The target is a two component transcriptional regulator from Alphaproteobacteria.

Target sequence: MVARIRARLRKTRPETDRSPRTARFAGWTAEFDRYVLRAEDGSEVPFSHAEGEVLRLFLEAPKRLISRAQMQESLGGAAGDSFDRAMDVRISRLRTKLGEDPKNPRLIKTIYGAGYIFLGDVTWD

Starting nanobody (VHH), numbered sequentially along the chain: QLQLVESGGGLVQAGGSMRLSCAASRNFKLLSMGWHRQAPGKQRELVAKIIGDYTIYADSVKGRFTISRDNTKNTVYLQMNSLKVEDTAVYYCAATDYDTYKRYWGQGTQVTVSS

Predicted starting complex, target first:
Amino acid sequence: MVARIRARLRKTRPETDRSPRTARFAGWTAEFDRYVLRAEDGSEVPFSHAEGEVLRLFLEAPKRLISRAQMQESLGGAAGDSFDRAMDVRISRLRTKLGEDPKNPRLIKTIYGAGYIFLGDVTWD
Amino acid sequence: QLQLVESGGGLVQAGGSMRLSCAASRNFKLLSMGWHRQAPGKQRELVAKIIGDYTIYADSVKGRFTISRDNTKNTVYLQMNSLKVEDTAVYYCAATDYDTYKRYWGQGTQVTVSS
């Protein structure tokens, strides 16, 4: 729901499906149509639909703070503790798949009291 | 500069087992470690890789090879069971630096499987 609204606001453009399907960042290639993170050596780490929704949100807004409220608005679902816990789990899973150290994150950083920020440069294809 | 030192290669009979080790320089934090191999006249191919707690295997080695990692020693291991003549290759350790994302290779170790 919210992802469709966000896509319309960002894509007040032609009628064809223009949703980006591939992003590159920090030596990874995210292929959203295949639900995989591809490393430079061709190896692939799968991600779930739920993880992909969060990943896309970060890759579409690099280096900008994204609050939990903004995540809820963009991804839909009921606000509250259940959504917050589900979101934190998805982010934790993404960090693990990216090989991130939560004590010294290089890509997805927690901003206590505010939300999360994606630290990498992103190129969409 | 990150250095990778492979050990454990050699000659083994088909059906046998062998374990490879690769130690990385202790002062480096690694995003991933893994193994590639190159048979004569062929392209280098991924064998196995560890990223965090995820392991990735080439289809040709699934069920026969097991990759493991000791983060306290910055060391990756490849346990190779049920070896086939087709597994004969130079095996290269690979690692990715956590901070720079730069990828590094070892010098390689020969594995020869005789029939």

All structures and effects on binding here are computed predictions, not measurements.

The first step is Tyr101Phe, in the binder's CDR3, and predicted affinity falls. Tyr101 rests against the target's Ala26, and without its hydroxyl the nanobody has no reliably modelled position on the target. That contact does not explain why so small a change matters. The starting design remains the running best.

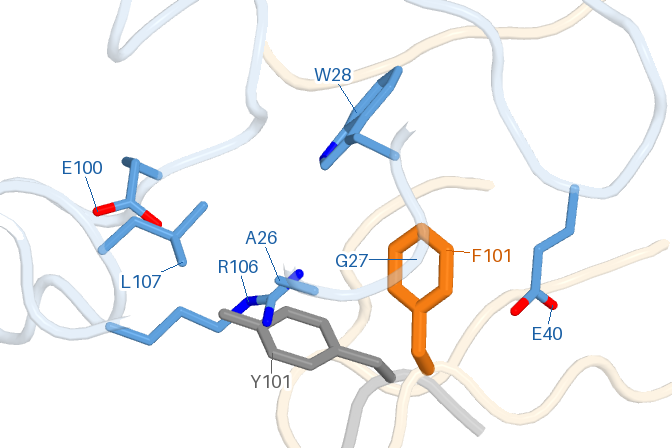
Tyr101Phe near target Ala26, Arg106 and Leu107, with the old side chain in gray, the new one in orange and target residues in blue. Dashes in these pictures mark polar contacts in a single prediction; a bond that most other predictions lack is treated as absent in the text.

Gly52Glu, in CDR2, lowers predicted affinity. Gly52 only grazes the target's Thr96 and Gly99, and the variant cannot be placed with confidence. A glutamate may be too large for this spot, or may be repelled by the target's nearby Glu100 and Asp101. Glycine stays.

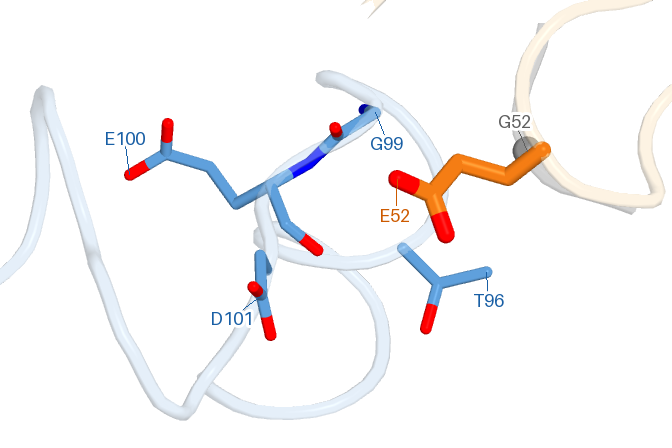
Gly52Glu overlaid on the earlier design's pose, beside target Thr96, Gly99, Glu100 and Asp101.

Asp99Ser, Thr100Glu and Arg103Gln change CDR3 together, and predicted affinity drops. In the running best, the backbone of Asp99 hydrogen-bonds to target Arg106, Thr100 has no lasting contact, and Arg103 lies against target Asp41 and forms a salt bridge with it. The variant's binding mode is uncertain. Removing a positive charge near the target's acidic Glu40 and Asp41 could contribute, but the mutations are not separated, and none is kept.

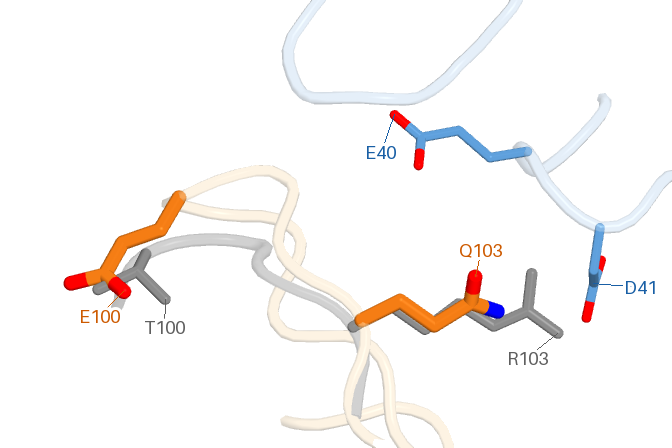
Arg103Gln and Thr100Glu overlaid on the earlier design's pose, with target Glu40 and Asp41.

The next step combines Leu31Lys in CDR1, Thr55Pro in CDR2 and Tyr101Phe in CDR3. Predicted affinity falls, and no convincing complex emerges. Leu31 sits against target Gly99, where a lysine might pay a price for burying its charge. Thr55 makes no steady contact, though proline could distort the backbone there. Tyr101Phe is already unfavorable alone, so neither of the other mutations has to be at fault.

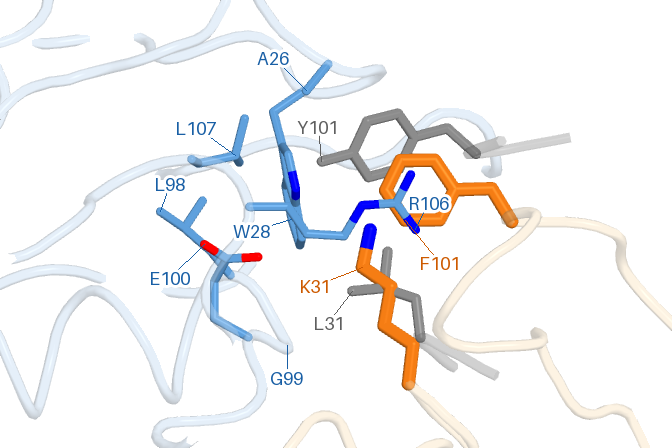
Tyr101Phe and Leu31Lys, with target Ala26, Trp28, Gly99 and Arg106.

With Tyr98His in CDR3, predicted affinity goes down. The binder's Tyr98 lies against the target's Glu100, Asp101 and Arg106, and hydrogen-bonds to Glu100 and to the backbone of Asp101 and Asn104. The histidine variant has no dependable pose. Histidine is also aromatic and polar, but it is shorter and probably cannot reach the same partners in this target loop.

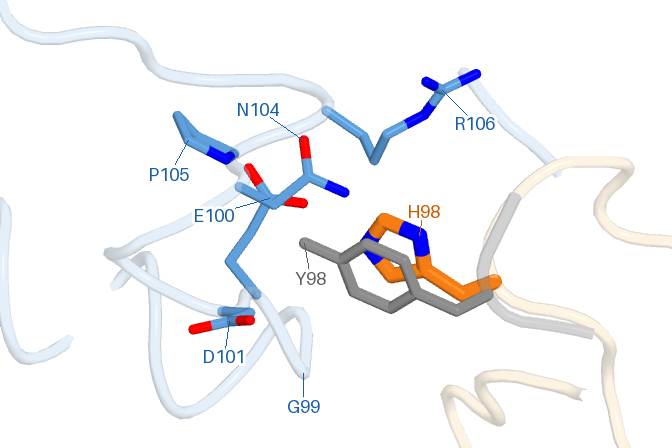
Tyr98His overlaid on the earlier design's pose, among target Glu100, Asp101, Asn104 and Arg106.

Ile51Val in CDR2 comes with Tyr98Leu and Asp99Tyr in CDR3, and the set reduces predicted affinity. Ile51 only skims the target around Trp28, Val45 and Thr96 to Gly99. Leucine cannot make the side-chain hydrogen bonds of Tyr98, and a tyrosine at 99 replaces a negative charge near target Arg106 with a bulky ring. Either could matter, but the variant is not placed well enough to tell. The starting design is still the running best.

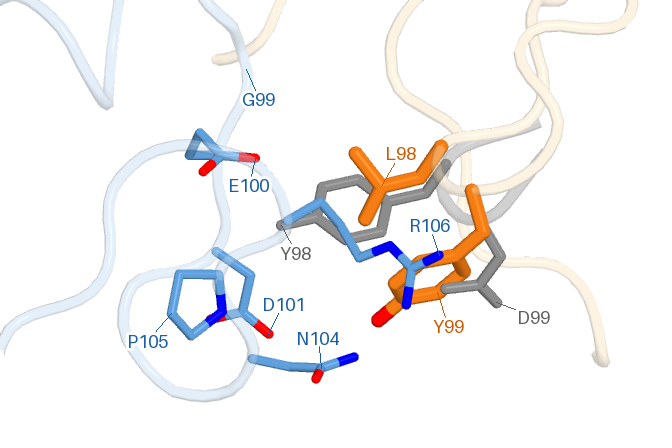
Tyr98Leu and Asp99Tyr overlaid on the earlier design's pose, with target Glu100, Asp101, Asn104 and Arg106.

Leu31Thr, in CDR1, raises predicted affinity. Where leucine presses on target Gly99, threonine only brushes Leu98 and Gly99, so added contact at this position is not the explanation. A smaller side chain may let the rest of the binder settle more comfortably. In keeping with that idea, the new model shows the binder's Ile51 against target Trp28 and its Asp99 in a salt bridge with target Arg106. This variant becomes the running best.

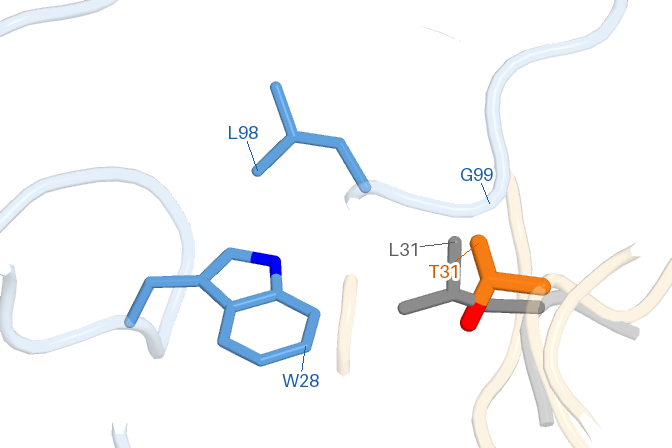
Leu31Thr beside target Trp28, Leu98 and Gly99.

On that background, Ile51Gln and Thr55Leu in CDR2 join Tyr101Leu in CDR3, and predicted affinity falls. Gln51 touches target Trp28 as isoleucine does, position 55 still has no stable contact, and Leu101 reaches target Arg106 as well as Ala26. The losses appear elsewhere: the binder's framework His36 leaves target Asp41, and Asp99 loses its salt bridge to target Arg106. These may outweigh the local gain, though no one mutation can be blamed. The set is dropped.

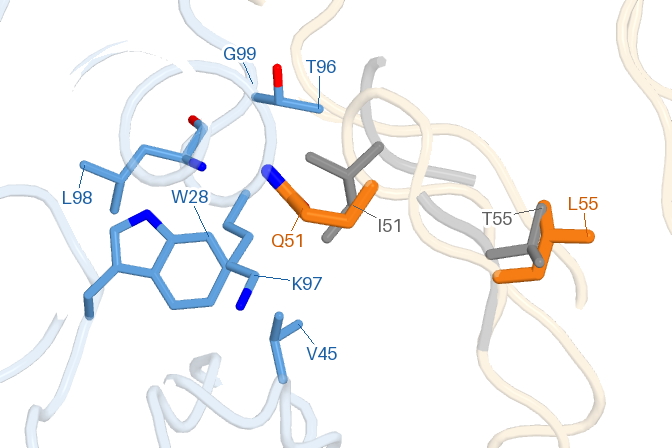
Ile51Gln and Thr55Leu, with target Trp28, Val45 and Thr96 to Gly99.

Lys29Arg in CDR1 is tried with Tyr101Phe and Arg103Leu in CDR3. Predicted affinity rises sharply. Arg29 keeps the salt bridge that lysine makes with target Asp101, although it packs less closely and sits near the like charge of target Arg106. Phe101 extends the contact with target Ala26 to Arg106 and Leu107, a largely nonpolar surface if the arginine's carbon stem is included. Leu103 gives up the salt bridge to target Asp41 but still lies along Glu40 and Asp41.

Elsewhere, the binder's framework Trp105 now meets target Asp41 and Thr31 settles on target Gly99, while Ile51 eases away from target Trp28. This step alone cannot divide the credit, and since Tyr101Phe is unfavorable in the starting design, any benefit from it would depend on its surroundings. All three mutations join Thr31 in the running best.

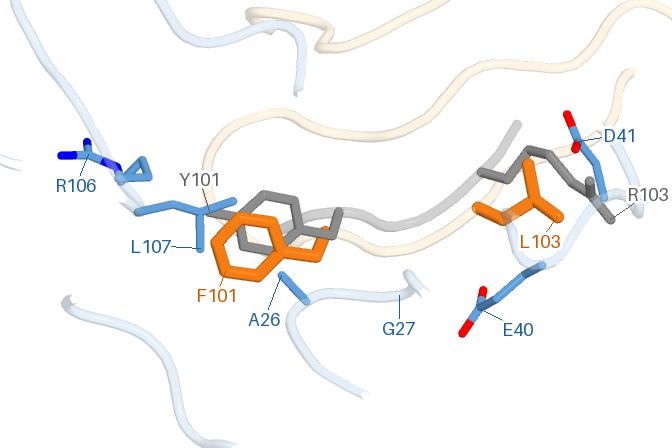
Tyr101Phe and Arg103Leu, with target Ala26, Glu40, Asp41, Arg106 and Leu107.

Thr31His, in CDR1, lowers predicted affinity. Histidine touches more of the target than threonine does, adding Trp28 and Leu98 to Gly99 and hydrogen-bonding to the Leu98 backbone. Meanwhile the binder's Phe101 loses contact with target Leu107. Both leucine and histidine fare worse than threonine here, which suggests that bulk at 31 gains local contact at the expense of the overall fit. Thr31 stays.

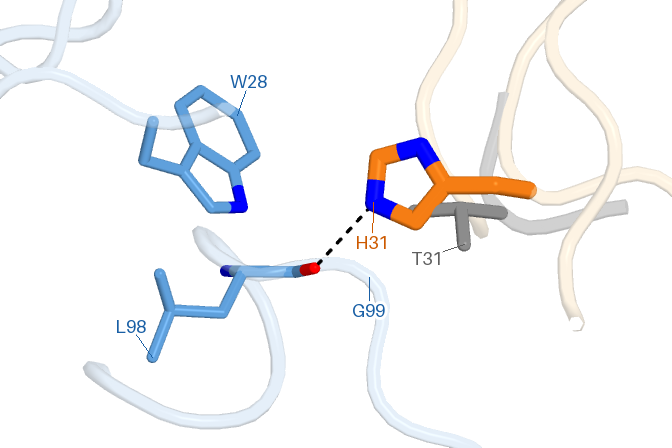
Thr31His beside target Trp28, Leu98 and Gly99.

After Lys49Tyr in CDR2, predicted affinity falls steeply. Lys49 forms a salt bridge with target Asp41 and a hydrogen bond to target Ser43, whereas the tyrosine variant finds no trustworthy binding position. The likely cause is the loss of the positive charge, made worse by a rigid ring in a space that suits a flexible chain.

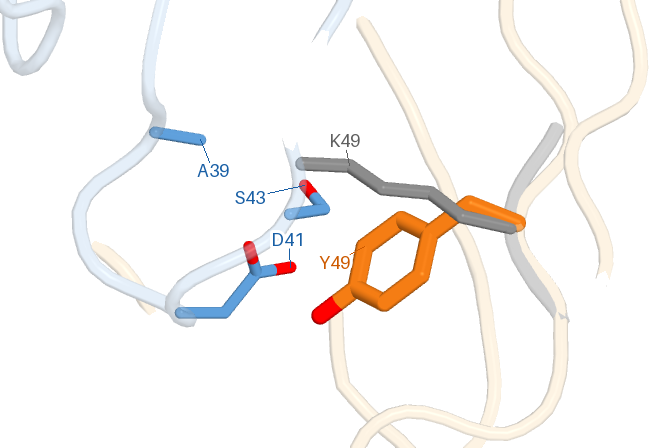
Lys49Tyr overlaid on the earlier design's pose, near target Ala39, Asp41 and Ser43.

Leu103Arg restores the original CDR3 residue, and the drop in predicted affinity is large. Arginine regains its salt bridge with target Asp41, but it no longer lies against target Glu40, and the binder's Trp105 comes off Asp41. This reversal isolates Leu103 as an important part of the running best. Even beside acidic residues, a compact nonpolar side chain can apparently be worth more than an opposite charge, perhaps because an exposed salt bridge competes with water while leucine leaves room for Trp105 to pack.

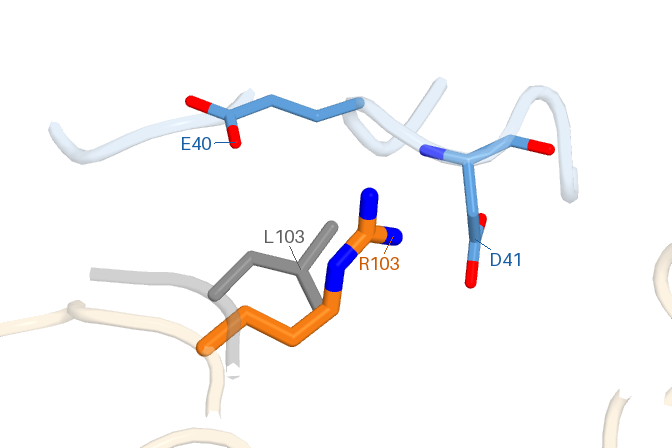
Leu103Arg beside target Glu40 and Asp41.

Arg29Pro in CDR1, together with Asp99Ser and Phe101Leu in CDR3, sends predicted affinity far down. Pro29 has no salt bridge to target Asp101, Ser99 has only a faint contact in place of the bridge to target Arg106, and Leu101 keeps target Ala26 but not Arg106 or Leu107. The binder's Tyr54 gains target Pro46, but Thr31, Leu103 and Trp105 lose their packing on target Gly99, Glu40 and Asp41, respectively. Lost charge pairing and looser packing probably both count, though the share of each mutation is unknown.

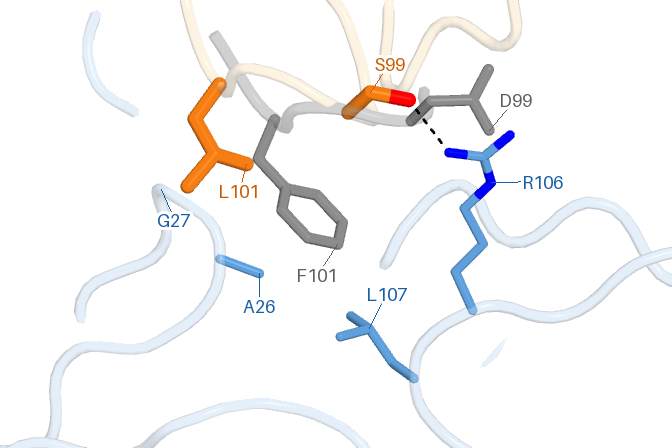
Phe101Leu and Asp99Ser, with target Ala26, Gly27, Arg106 and Leu107.

Arg29Lys in CDR1, with Ile51Val and Thr55Ile in CDR2, leaves predicted affinity about level. Lys29 preserves the salt bridge to target Asp101 and also rests against it, Val51 meets target Trp28, and Ile55 makes no sustained contact. Unless their effects cancel, these mutations are tolerated, and either basic residue seems to serve at 29. The running best is unchanged.

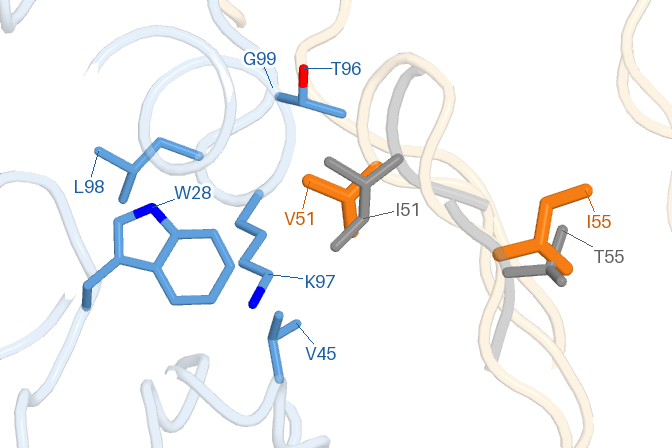
Ile51Val and Thr55Ile, with target Trp28, Val45 and Thr96 to Gly99.

Lys49Thr, in CDR2, brings predicted affinity down. The short, neutral threonine hardly reaches target Asp41 and Ser43, so the salt bridge and hydrogen bond disappear. New contacts from the binder's Ile51 to target Trp28 and from Tyr54 to target Pro46 evidently do not compensate. Taken with the tyrosine result, this points to a need for both reach and positive charge at 49.

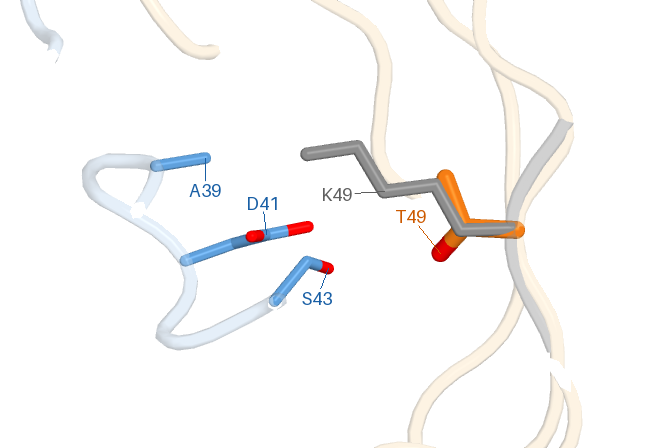
Lys49Thr near target Ala39, Asp41 and Ser43.

With Tyr98Ser in CDR3, predicted affinity declines. Serine retains only a glancing contact with target Arg106. The packing against target Glu100 and Asp101 is gone, as are the hydrogen bonds to the backbone of Asp101 and Asn104, although the binder's Tyr54 picks up target Pro46. A hydroxyl seems of little use here without the ring that carries it out to the loop.

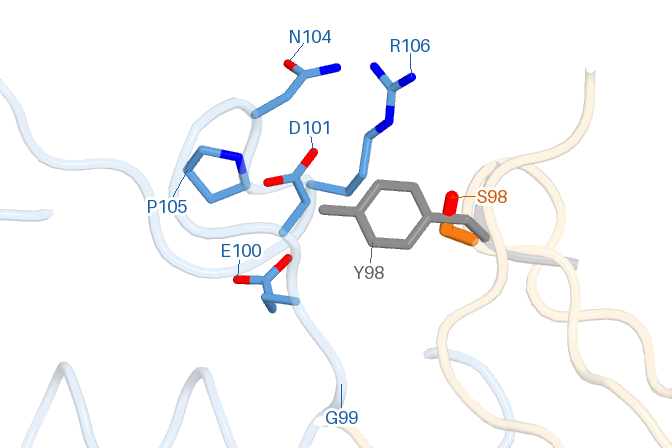
Tyr98Ser among target Glu100, Asp101, Asn104 and Arg106.

Tyr98Gln puts a longer polar side chain at the same position, and predicted affinity falls. Glutamine lies against target Arg106 but reproduces none of tyrosine's other contacts. The binder's Tyr54 again gains target Pro46, while Leu103 loses target Glu40 and Trp105 loses target Asp41. Length and hydrogen-bonding ability appear insufficient without tyrosine's shape, and Tyr98 is kept.

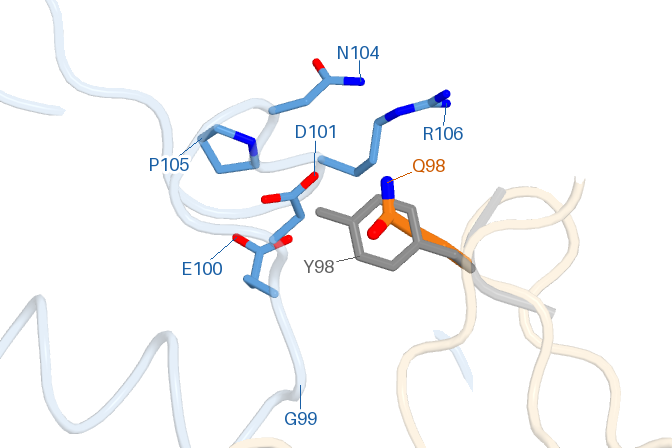
Tyr98Gln among target Glu100, Asp101, Asn104 and Arg106.

The best design overall carries Lys29Arg, Leu31Thr, Tyr101Phe and Arg103Leu. Its predicted affinity is far above that of the start, and its interface is modelled with moderate confidence.

Final sequence: QLQLVESGGGLVQAGGSMRLSCAASRNFRLTSMGWHRQAPGKQRELVAKIIGDYTIYADSVKGRFTISRDNTKNTVYLQMNSLKVEDTAVYYCAATDYDTFKLYWGQGTQVTVSS

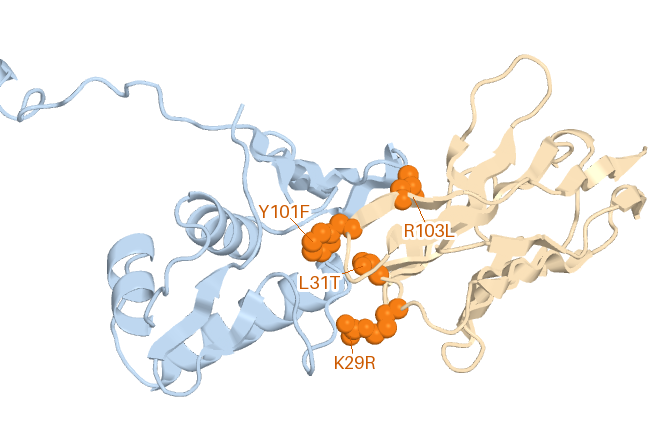
The whole final complex, with the target in pale blue, the binder in pale orange and the side chains that differ from the start as orange spheres.

The predictions favor a binder that holds both the target's loop from Gly99 to Leu107 and its patch around Asp41. At the loop they favor tyrosine at binder position 98, for ring packing and hydrogen bonds to the target backbone, and a small residue such as threonine at 31. They also appear to favor a basic residue at 29 facing target Asp101, aspartate at 99 facing target Arg106, and an aromatic ring at 101 over target Ala26 and Leu107, although that evidence comes mostly from combined mutations. At Asp41 they favor lysine at binder position 49 to supply the charge and leucine at 103 to supply packing. Framework His36 and Trp105 also meet Asp41, while the binder's Leu46 and Tyr54 rest on the target's neighboring Ser43 and Val45.

The predictions argue against replacing the binder's Tyr98 or Lys49, adding bulk at 31, putting glutamate at 52 or returning arginine to 103. On this surface, they favor preserving the packing across the interface over gaining a local hydrogen bond or salt bridge that disturbs it.